# Editing a minibinder against urease accessory protein D

The target is urease accessory protein D from seed plants (Spermatophyta), possibly a single domain of it.

Target sequence: METGKVVVERVGGKSVVTRCFAKYPLKFIIPKKVGSSQTDAVWIYTITYGGGIVSGDCISCLFTVGDGCMAVLTTQASTKVYKSVESKCSEQLLEARVGSSSLLAVIPDPVTCFCTAKYSQRQVFRISPDSNLVLVDWITSGRHERGEKWDFDLYKSTNNIYLDGDVPLFLDTVISSSPISLIFL

Starting binder: MKTPKEFKEILIKFVLKYYPEFKGETLEEVLEKNPELKEAFKDASKESKEKGFIFRFKLILVFRN

Computed backbone of the complex, before any changes:
């Protein structure tokens, strides 16, 4: 059961959010288009109440970008991932369908994993042959003001792209753990 | 000097403006095509080094034929 869902469809020649729901701790902010914007993109800001992802959280989102639509999925600040409690791993799961002649741009602020954090994100994109997808996957070394440098215990990021349902186009997983643990193994 | 947040915003604007013209370009080619984006990336990288943290950055582009 998903924590949140957004559907973007072409209505009256424009990209419009036609369905949007989110359960605590997830929130979406979708600004109105004001003035003479140069693009017809829907902006979807993903926010977690409490200012970050807490140990053991599991947030699952489903996005549908309809044919001929443009959507940007982003954040308003660096995604903070808090320390692990009882060795639990926090998770974010995203699944998106990207329609024909459409664009989905997933361009968040960097993820910042705190000391001892364990975090896994998994993103699955199902696209059409003429879909357009832009993904940014970036992290910081931690809270620089506290002197943290790769002091989290686990960061795992999976980005899988499938063409026409189940045909794999791009399968990628990056796993990072404490630099000391990685180096000595 | 551009921050990582400002670089993100510049990158989004660039994508929205130019995505119909992407034809399998590399990140390097994208940066050469957009001097503002290139400069913002350099600034964000420099700020990171000066503050003692490092970005790991991956950009994945999938385009129409």
């Amino acid at each position: 059961m998903e924590t949140g869902k957004v559907v973007v469809e072409r209505v009256g020649g424009k990209s419009v959010v036609t369905r949007c729901f989110a359960k605590y701790p997830l929130k979406f902010i979708i600004p109105k288009k004001v003035g003479s914007s140069q693009t017809d993109a829907v902006w979807i800001y993903t926010i977690t109440y409490g200012g970050g992802i807490v140990s053991g959280d599991c947030i699952s989102c489903l996005f549908t970008v309809g044919d001929g639509c443009m959507a940007v999925l982003t954040t308003q600040a660096s995604t903070k991932v808090y320390k692990s409690v009882e060795s639990k791993c926090s998770e974010q799961l995203l699944e998106a369908r990207v329609g024909s002649s459409s664009l989905l741009a997933v361009i968040p602020d960097p993820v910042t994993c705190f000391c001892t954090a364990k975090y896994s994100q998994r993103q699955v994109f199902r696209i059409s042959p003429d879909s357009n997808l832009v993904l940014v996957d970036w992290i910081t070394s931690g809270r620089h003001e506290r002197g943290e440098k790769w002091d989290f215990d686990l960061y795992k990021s999976t980005n899988n792209i499938y063409l026409d349902g189940d045909v794999p186009l791009f399968l990628d997983t990056v796993i990072s753990s404490s630099p000391i643990s990685l180096i000595f193994l | 000097m551009k921050t990582p947040k400002e670089f993100k915003e510049i990158l989004i604007k660039f994508v929205l403006k130019y995505y119909p013209e992407f034809k399998g370009e590399t990140l390097e080619e994208v940066l050469e095509k957009n001097p503002e984006l290139k400069e913002a990336f350099k600034d964000a990288s420099k700020e990171s080094k000066e503050k003692g943290f490092i970005f790991r950055f991956k950009l994945i582009l999938v385009f129409r034929n």

Every structure and binding effect described here is computed, and none is measured.

## Round 1: K5N

With K5N, in the binder's first helix, predicted binding is unchanged. The lysine only grazes target Q76 and D109, and the asparagine is similarly marginal beside D109 and P110. The charge here seems to contribute little. The starting design remains the baseline.

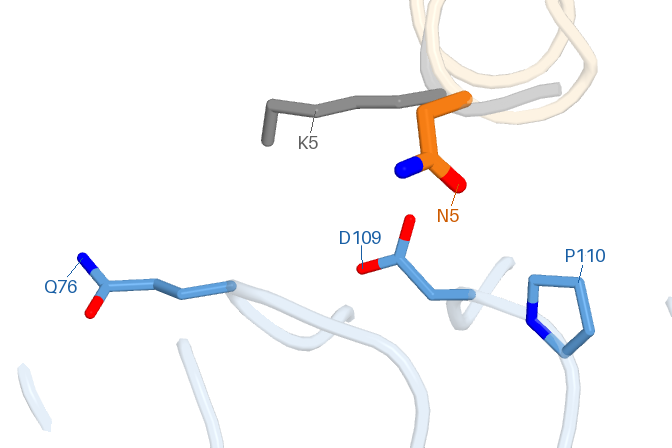
Binder edit K5N near target Q76, D109 and P110, with the old side chain gray, the new one orange and target residues blue. Dashes in these pictures mark polar contacts in a single prediction; the text goes by what most predictions agree on, which may be fewer bonds.

## Round 2: F55M

F55M, in the loop before the binder's strand, comes out about level in the prediction. Phenylalanine lies against target P110, W138 and T140. Methionine keeps only W138, while binder R56 picks up target V174. A flexible hydrophobic side chain apparently serves as well as the ring. The baseline keeps F55.

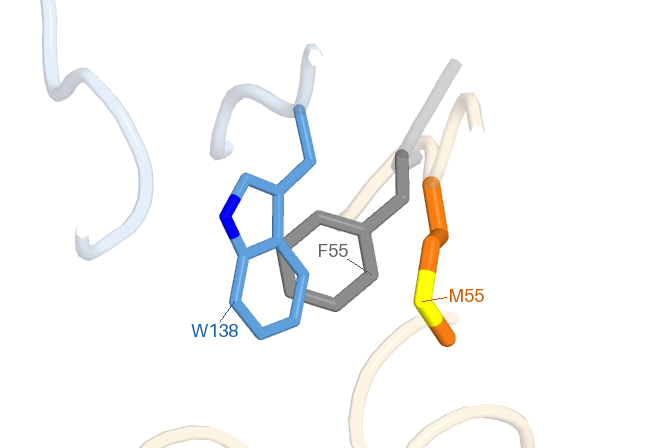
Binder edit F55M with target W138, the old binder laid onto the new pose.

## Round 3: I54P and K58R

Together, I54P in the loop and K58R in the strand are predicted to boost binding. Proline retains the backbone hydrogen bond to target S141 and rests against H144 instead of W150. Arginine preserves the backbone pairing with target D137 and the salt bridge to D172, and also reaches V174. Binder K8 and F53 lose touch with target P108 and H144, respectively.

Proline may stiffen the loop, and arginine's longer reach may suit the acidic patch, but their contributions cannot be separated. Both edits enter the baseline.

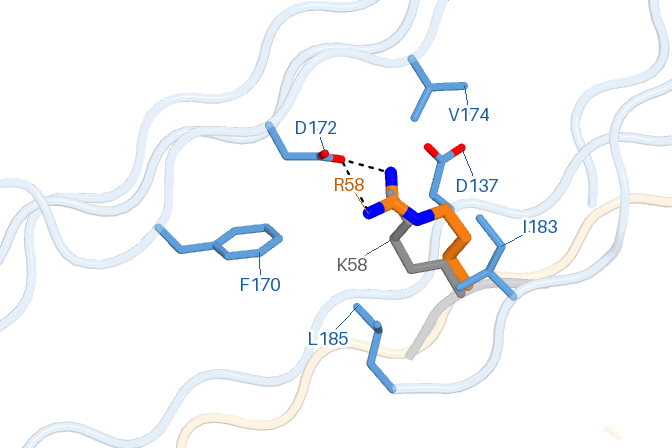
Binder edit K58R with target D137, F170, D172, V174, I183 and L185.

## Round 4: F7Q

F7Q, in the first helix, is predicted to diminish binding. Both side chains touch target W138, and binder L16 even gains a contact with target T39. A polar amide is probably a poorer partner for tryptophan's broad face than an aromatic ring is. F7 stays.

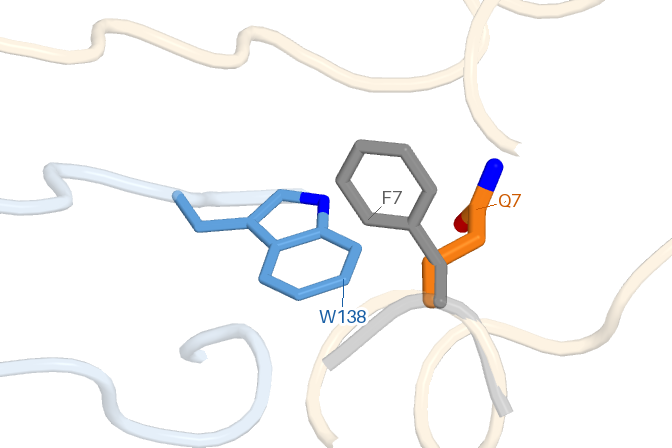
Binder edit F7Q beside target W138.

## Round 5: P54T

P54T leaves predicted binding essentially unchanged. Threonine keeps the backbone pairing with target S141 and adds hydrogen bonding to that residue, but gives up the H144 contact. Binder F55 also loses target T140. These changes may offset one another, and proline itself appears dispensable. The baseline retains P54.

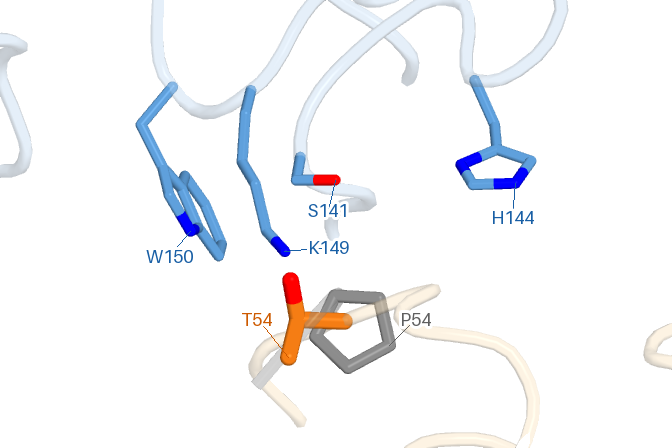
Binder edit P54T with target S141, H144, K149 and W150.

## Round 6: I12M and L61F

The pairing of I12M in the first helix with L61F in the strand comes out far behind in the prediction. In the baseline, I12 nestles against target W43, V72 and I107, and L61 against V134. The variant cannot be placed reliably on the target, so its contacts are unknown. Both replacements are hydrophobic, which points to shape as the problem, though either could be responsible. Neither is kept.

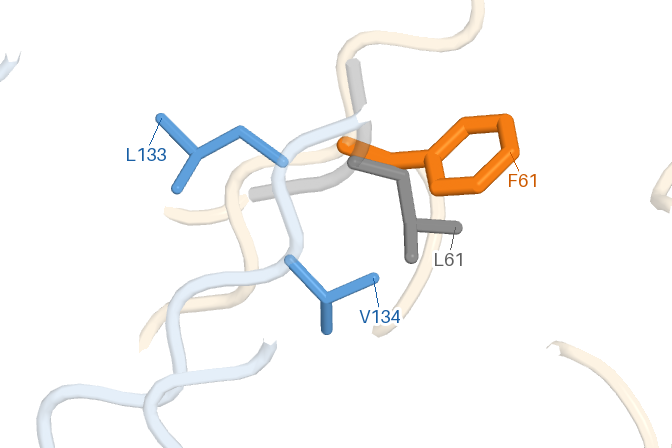
Binder edit L61F with target L133 and V134.

## Round 7: L11K

With L11K, predicted binding is sharply reduced. This leucine in the first helix covers target I107, and the lysine variant yields no dependable bound structure. A likely reason is the cost of putting a charge, which needs water or an acidic partner, against a nonpolar surface. L11 stays.

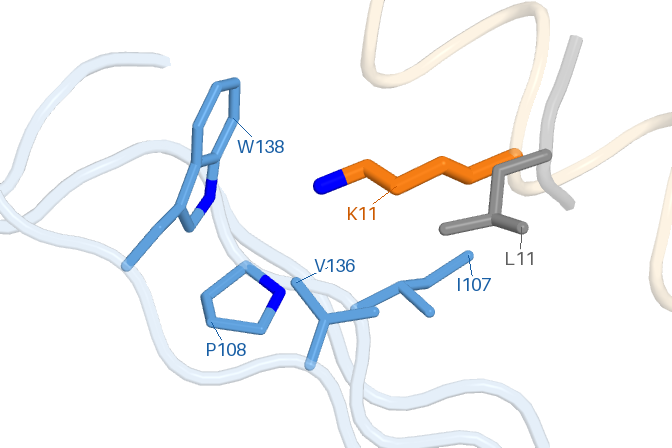
Binder edit L11K with target I107, P108, V136 and W138.

## Round 8: F55H and I60A

Combining F55H in the loop with I60A in the strand is predicted to diminish binding. Phenylalanine touches target W138 and T140, whereas the more polar histidine holds only T140. Alanine maintains the backbone bond to target L135 but loses isoleucine's side-chain contacts with L135 and F170.

New contacts elsewhere, from binder L16, P54 and R64 to target T39, T140 and S131 respectively, do not compensate. Both edits remove hydrophobic contact, so either may account for the drop. The baseline stands.

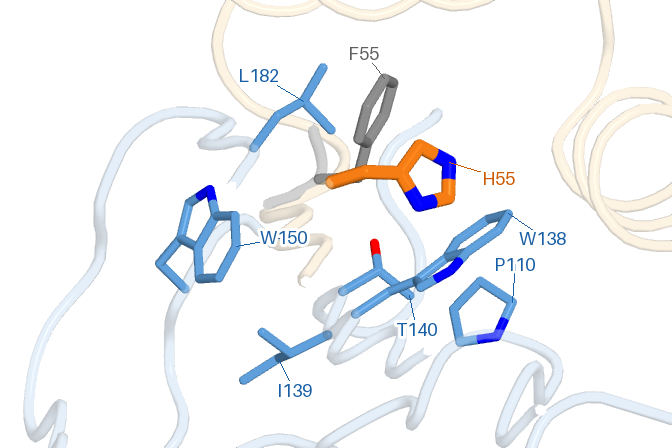
Binder edit F55H with target P110, W138, I139, T140, W150 and L182.

## Round 9: K8Q and F53W

K8Q in the first helix, with F53W in the loop, comes out behind in the prediction. Lysine hydrogen-bonds to target T74 and the T75 backbone and forms a salt bridge with D109. Glutamine keeps T74, bonds to the I107 and P108 backbone instead, and cannot form the bridge, although binder K5 now does.

At position 53, a backbone hydrogen bond to target W150 gives way to tryptophan leaning on H144. Losing the well-placed lysine is a plausible cause, but the bulkier loop residue may matter too. Both edits are dropped.

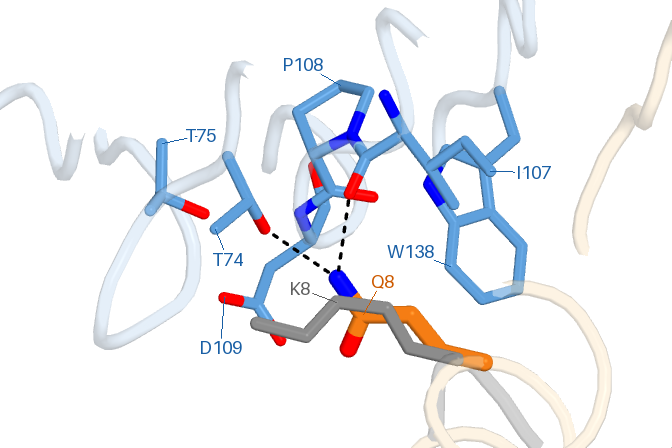
Binder edit K8Q with target T74, T75, I107, P108, D109 and W138.

## Round 10: K8L and F57E

Predicted binding is greatly reduced when K8L accompanies F57E in the strand. No trustworthy binding mode emerges. Leucine cannot reproduce the lysine's bonds to target T74, T75 and D109, and glutamate puts a charge where phenylalanine covered target V136 and W138. Each is a chemical mismatch that could explain the result, and neither is carried forward.

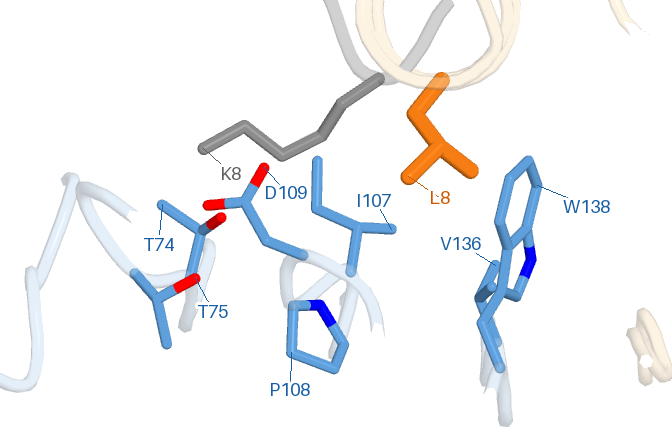
Binder edit K8L with target T74, T75, I107, P108, D109, V136 and W138.

## Round 11: V15R

V15R, in the first helix, is predicted to diminish binding severely. Valine sits against target L103 and V134, while the arginine variant's position on the target is uncertain. As with L11K, a long charged side chain probably has no place on this hydrophobic surface. V15 is retained.

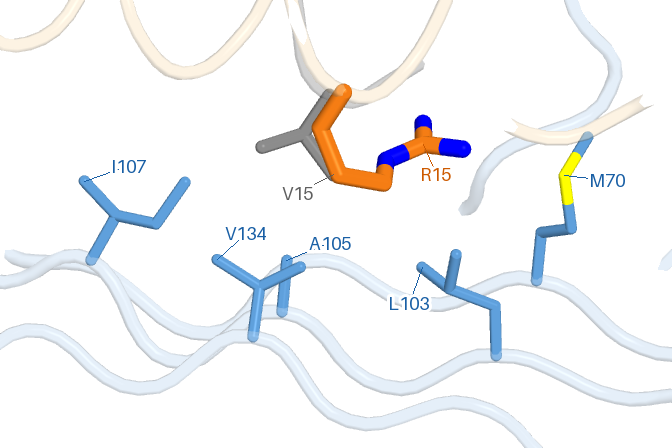
Binder edit V15R with target M70, L103, A105, I107 and V134.

## Round 12: I12F

I12F comes out far behind in the prediction. Isoleucine fits among target W43, V72 and I107, but with phenylalanine the complex cannot be modelled with confidence. This single edit shows that hydrophobicity is not enough at position 12. The site may need a compact, branched shape, which would also fit round 6. The baseline keeps I12.

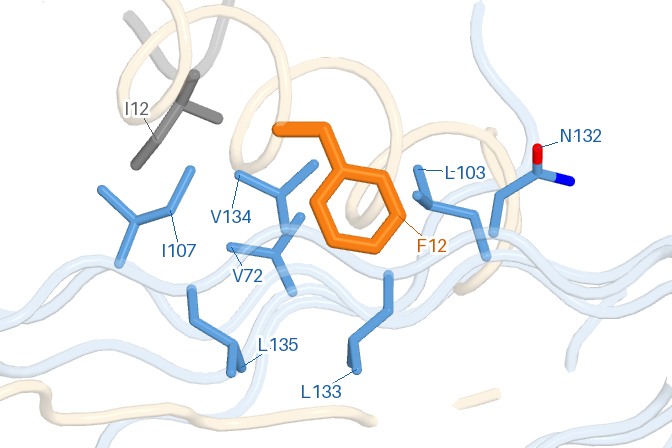
Binder edit I12F, laid onto the earlier design's pose, with target V72, L103, I107 and N132 through L135.

## Round 13: R56L

With R56L, at the start of the strand, predicted binding is improved. In the baseline, arginine offers only a backbone hydrogen bond to target I139. Leucine keeps that bond and tucks against target W150, L182 and F184, probably burying a hydrophobic patch that arginine left unused.

The neighboring loop also changes its contacts: binder G52 pairs with the backbone of target H144, and the F53 backbone bonds to target T140. A few contacts fade, including binder V15 with target L103. R56L joins the baseline.

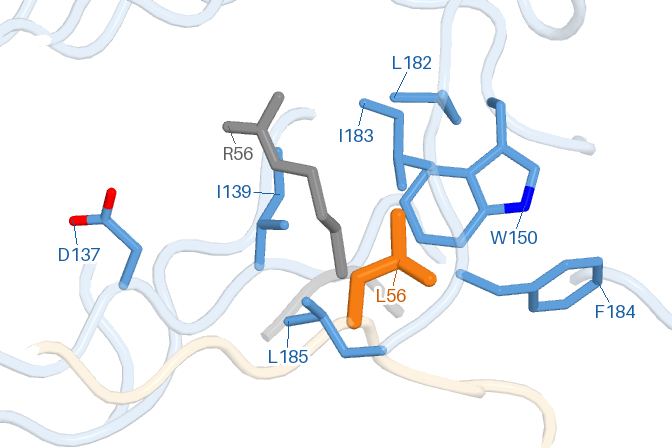
Binder edit R56L with target D137, I139, W150 and L182 through L185.

## Round 14: V62I

V62I, farther along the strand, is predicted to diminish binding greatly. Isoleucine keeps valine's backbone bond to target L133 and adds contact with I161. However, the loop bonds from binder G52 and F53 to target H144 and T140 disappear, as does binder K8's contact with target W138. The extra bulk may shift the strand, though the contacts hardly explain so large an effect. V62 stays.

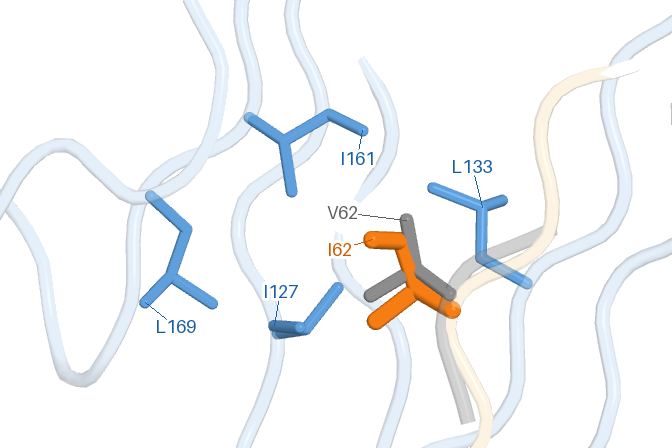
Binder edit V62I with target I127, L133, I161 and L169.

## Round 15: V30I

V30I, in the binder's second helix, sharply reduces predicted binding. Valine has no consistent contact with the target, yet the variant has no reliable placement. Interface contacts cannot explain this, although the larger side chain might disturb the binder's own fold. The edit is not adopted.

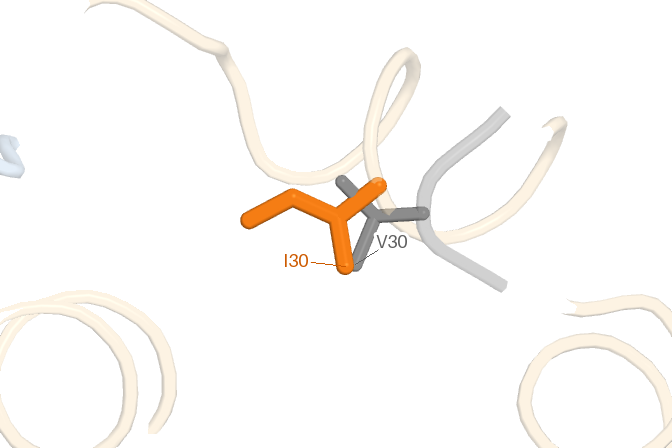
Binder edit V30I, laid onto the earlier design's pose, with no target residue near enough to be drawn.

## Round 16: I60Y

I60Y, in the strand, comes out far behind in the prediction. Tyrosine retains isoleucine's contacts with target L135 and F170, extends to N159 and I183, and hydrogen-bonds to D172. Yet the G52 and F53 bonds of the binder's loop are lost again, along with binder L16's contact with target M70. The ring may displace the binder, so a richer local interface need not mean a better complex. I60 stays.

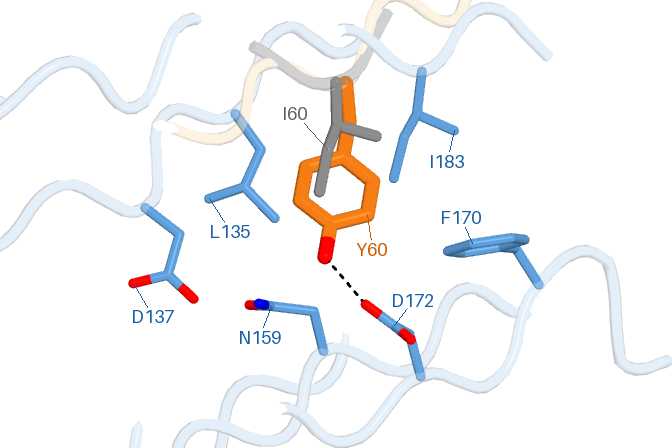
Binder edit I60Y with target L135, D137, N159, F170, D172 and I183.

## The final design

The best design is the baseline from round 13, carrying I54P, R56L and K58R. It comes out far ahead of the starting binder in the prediction, and its interface is modelled with confidence.

Final binder: MKTPKEFKEILIKFVLKYYPEFKGETLEEVLEKNPELKEAFKDASKESKEKGFPFLFRLILVFRN

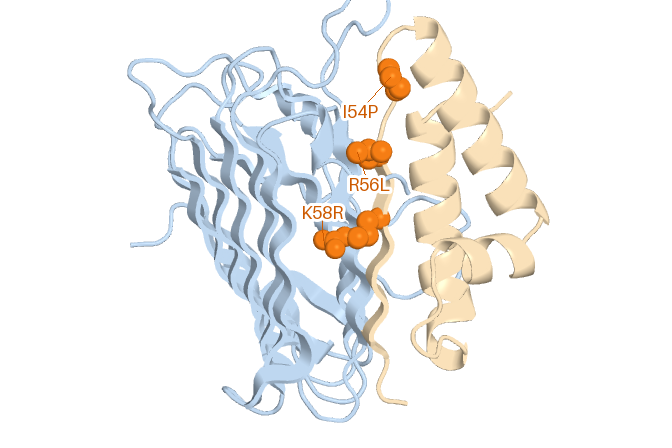
The whole final complex, with the target pale blue, the binder pale orange and side chains that differ from the start as orange spheres.

## What the target wants

The predictions favor a binder strand whose backbone at positions 56, 58, 60 and 62 pairs with target I139, D137, L135 and L133. Leucine at 56 is the clearest gain, meeting target W150, L182 and F184. Position 58 suits a positive charge near target D172, and the best design keeps compact, branched residues at 60 and 62.

Alongside the strand, the predictions favor a hydrophobic helix face: binder F7 on target W138, L11 on I107, I12 among W43, V72 and I107, and V15 on V134. Binder K8 and F57 also look worth preserving, for the polar site around target D109 and the nonpolar V136 and W138 respectively, though they were changed only in paired edits. Binder positions 5, 54 and 55 allow some variation.

The predictions argue against polar or charged replacements at binder positions 7, 11 and 15, and against added bulk at 12, 60 and 62, or even at 30, away from the interface.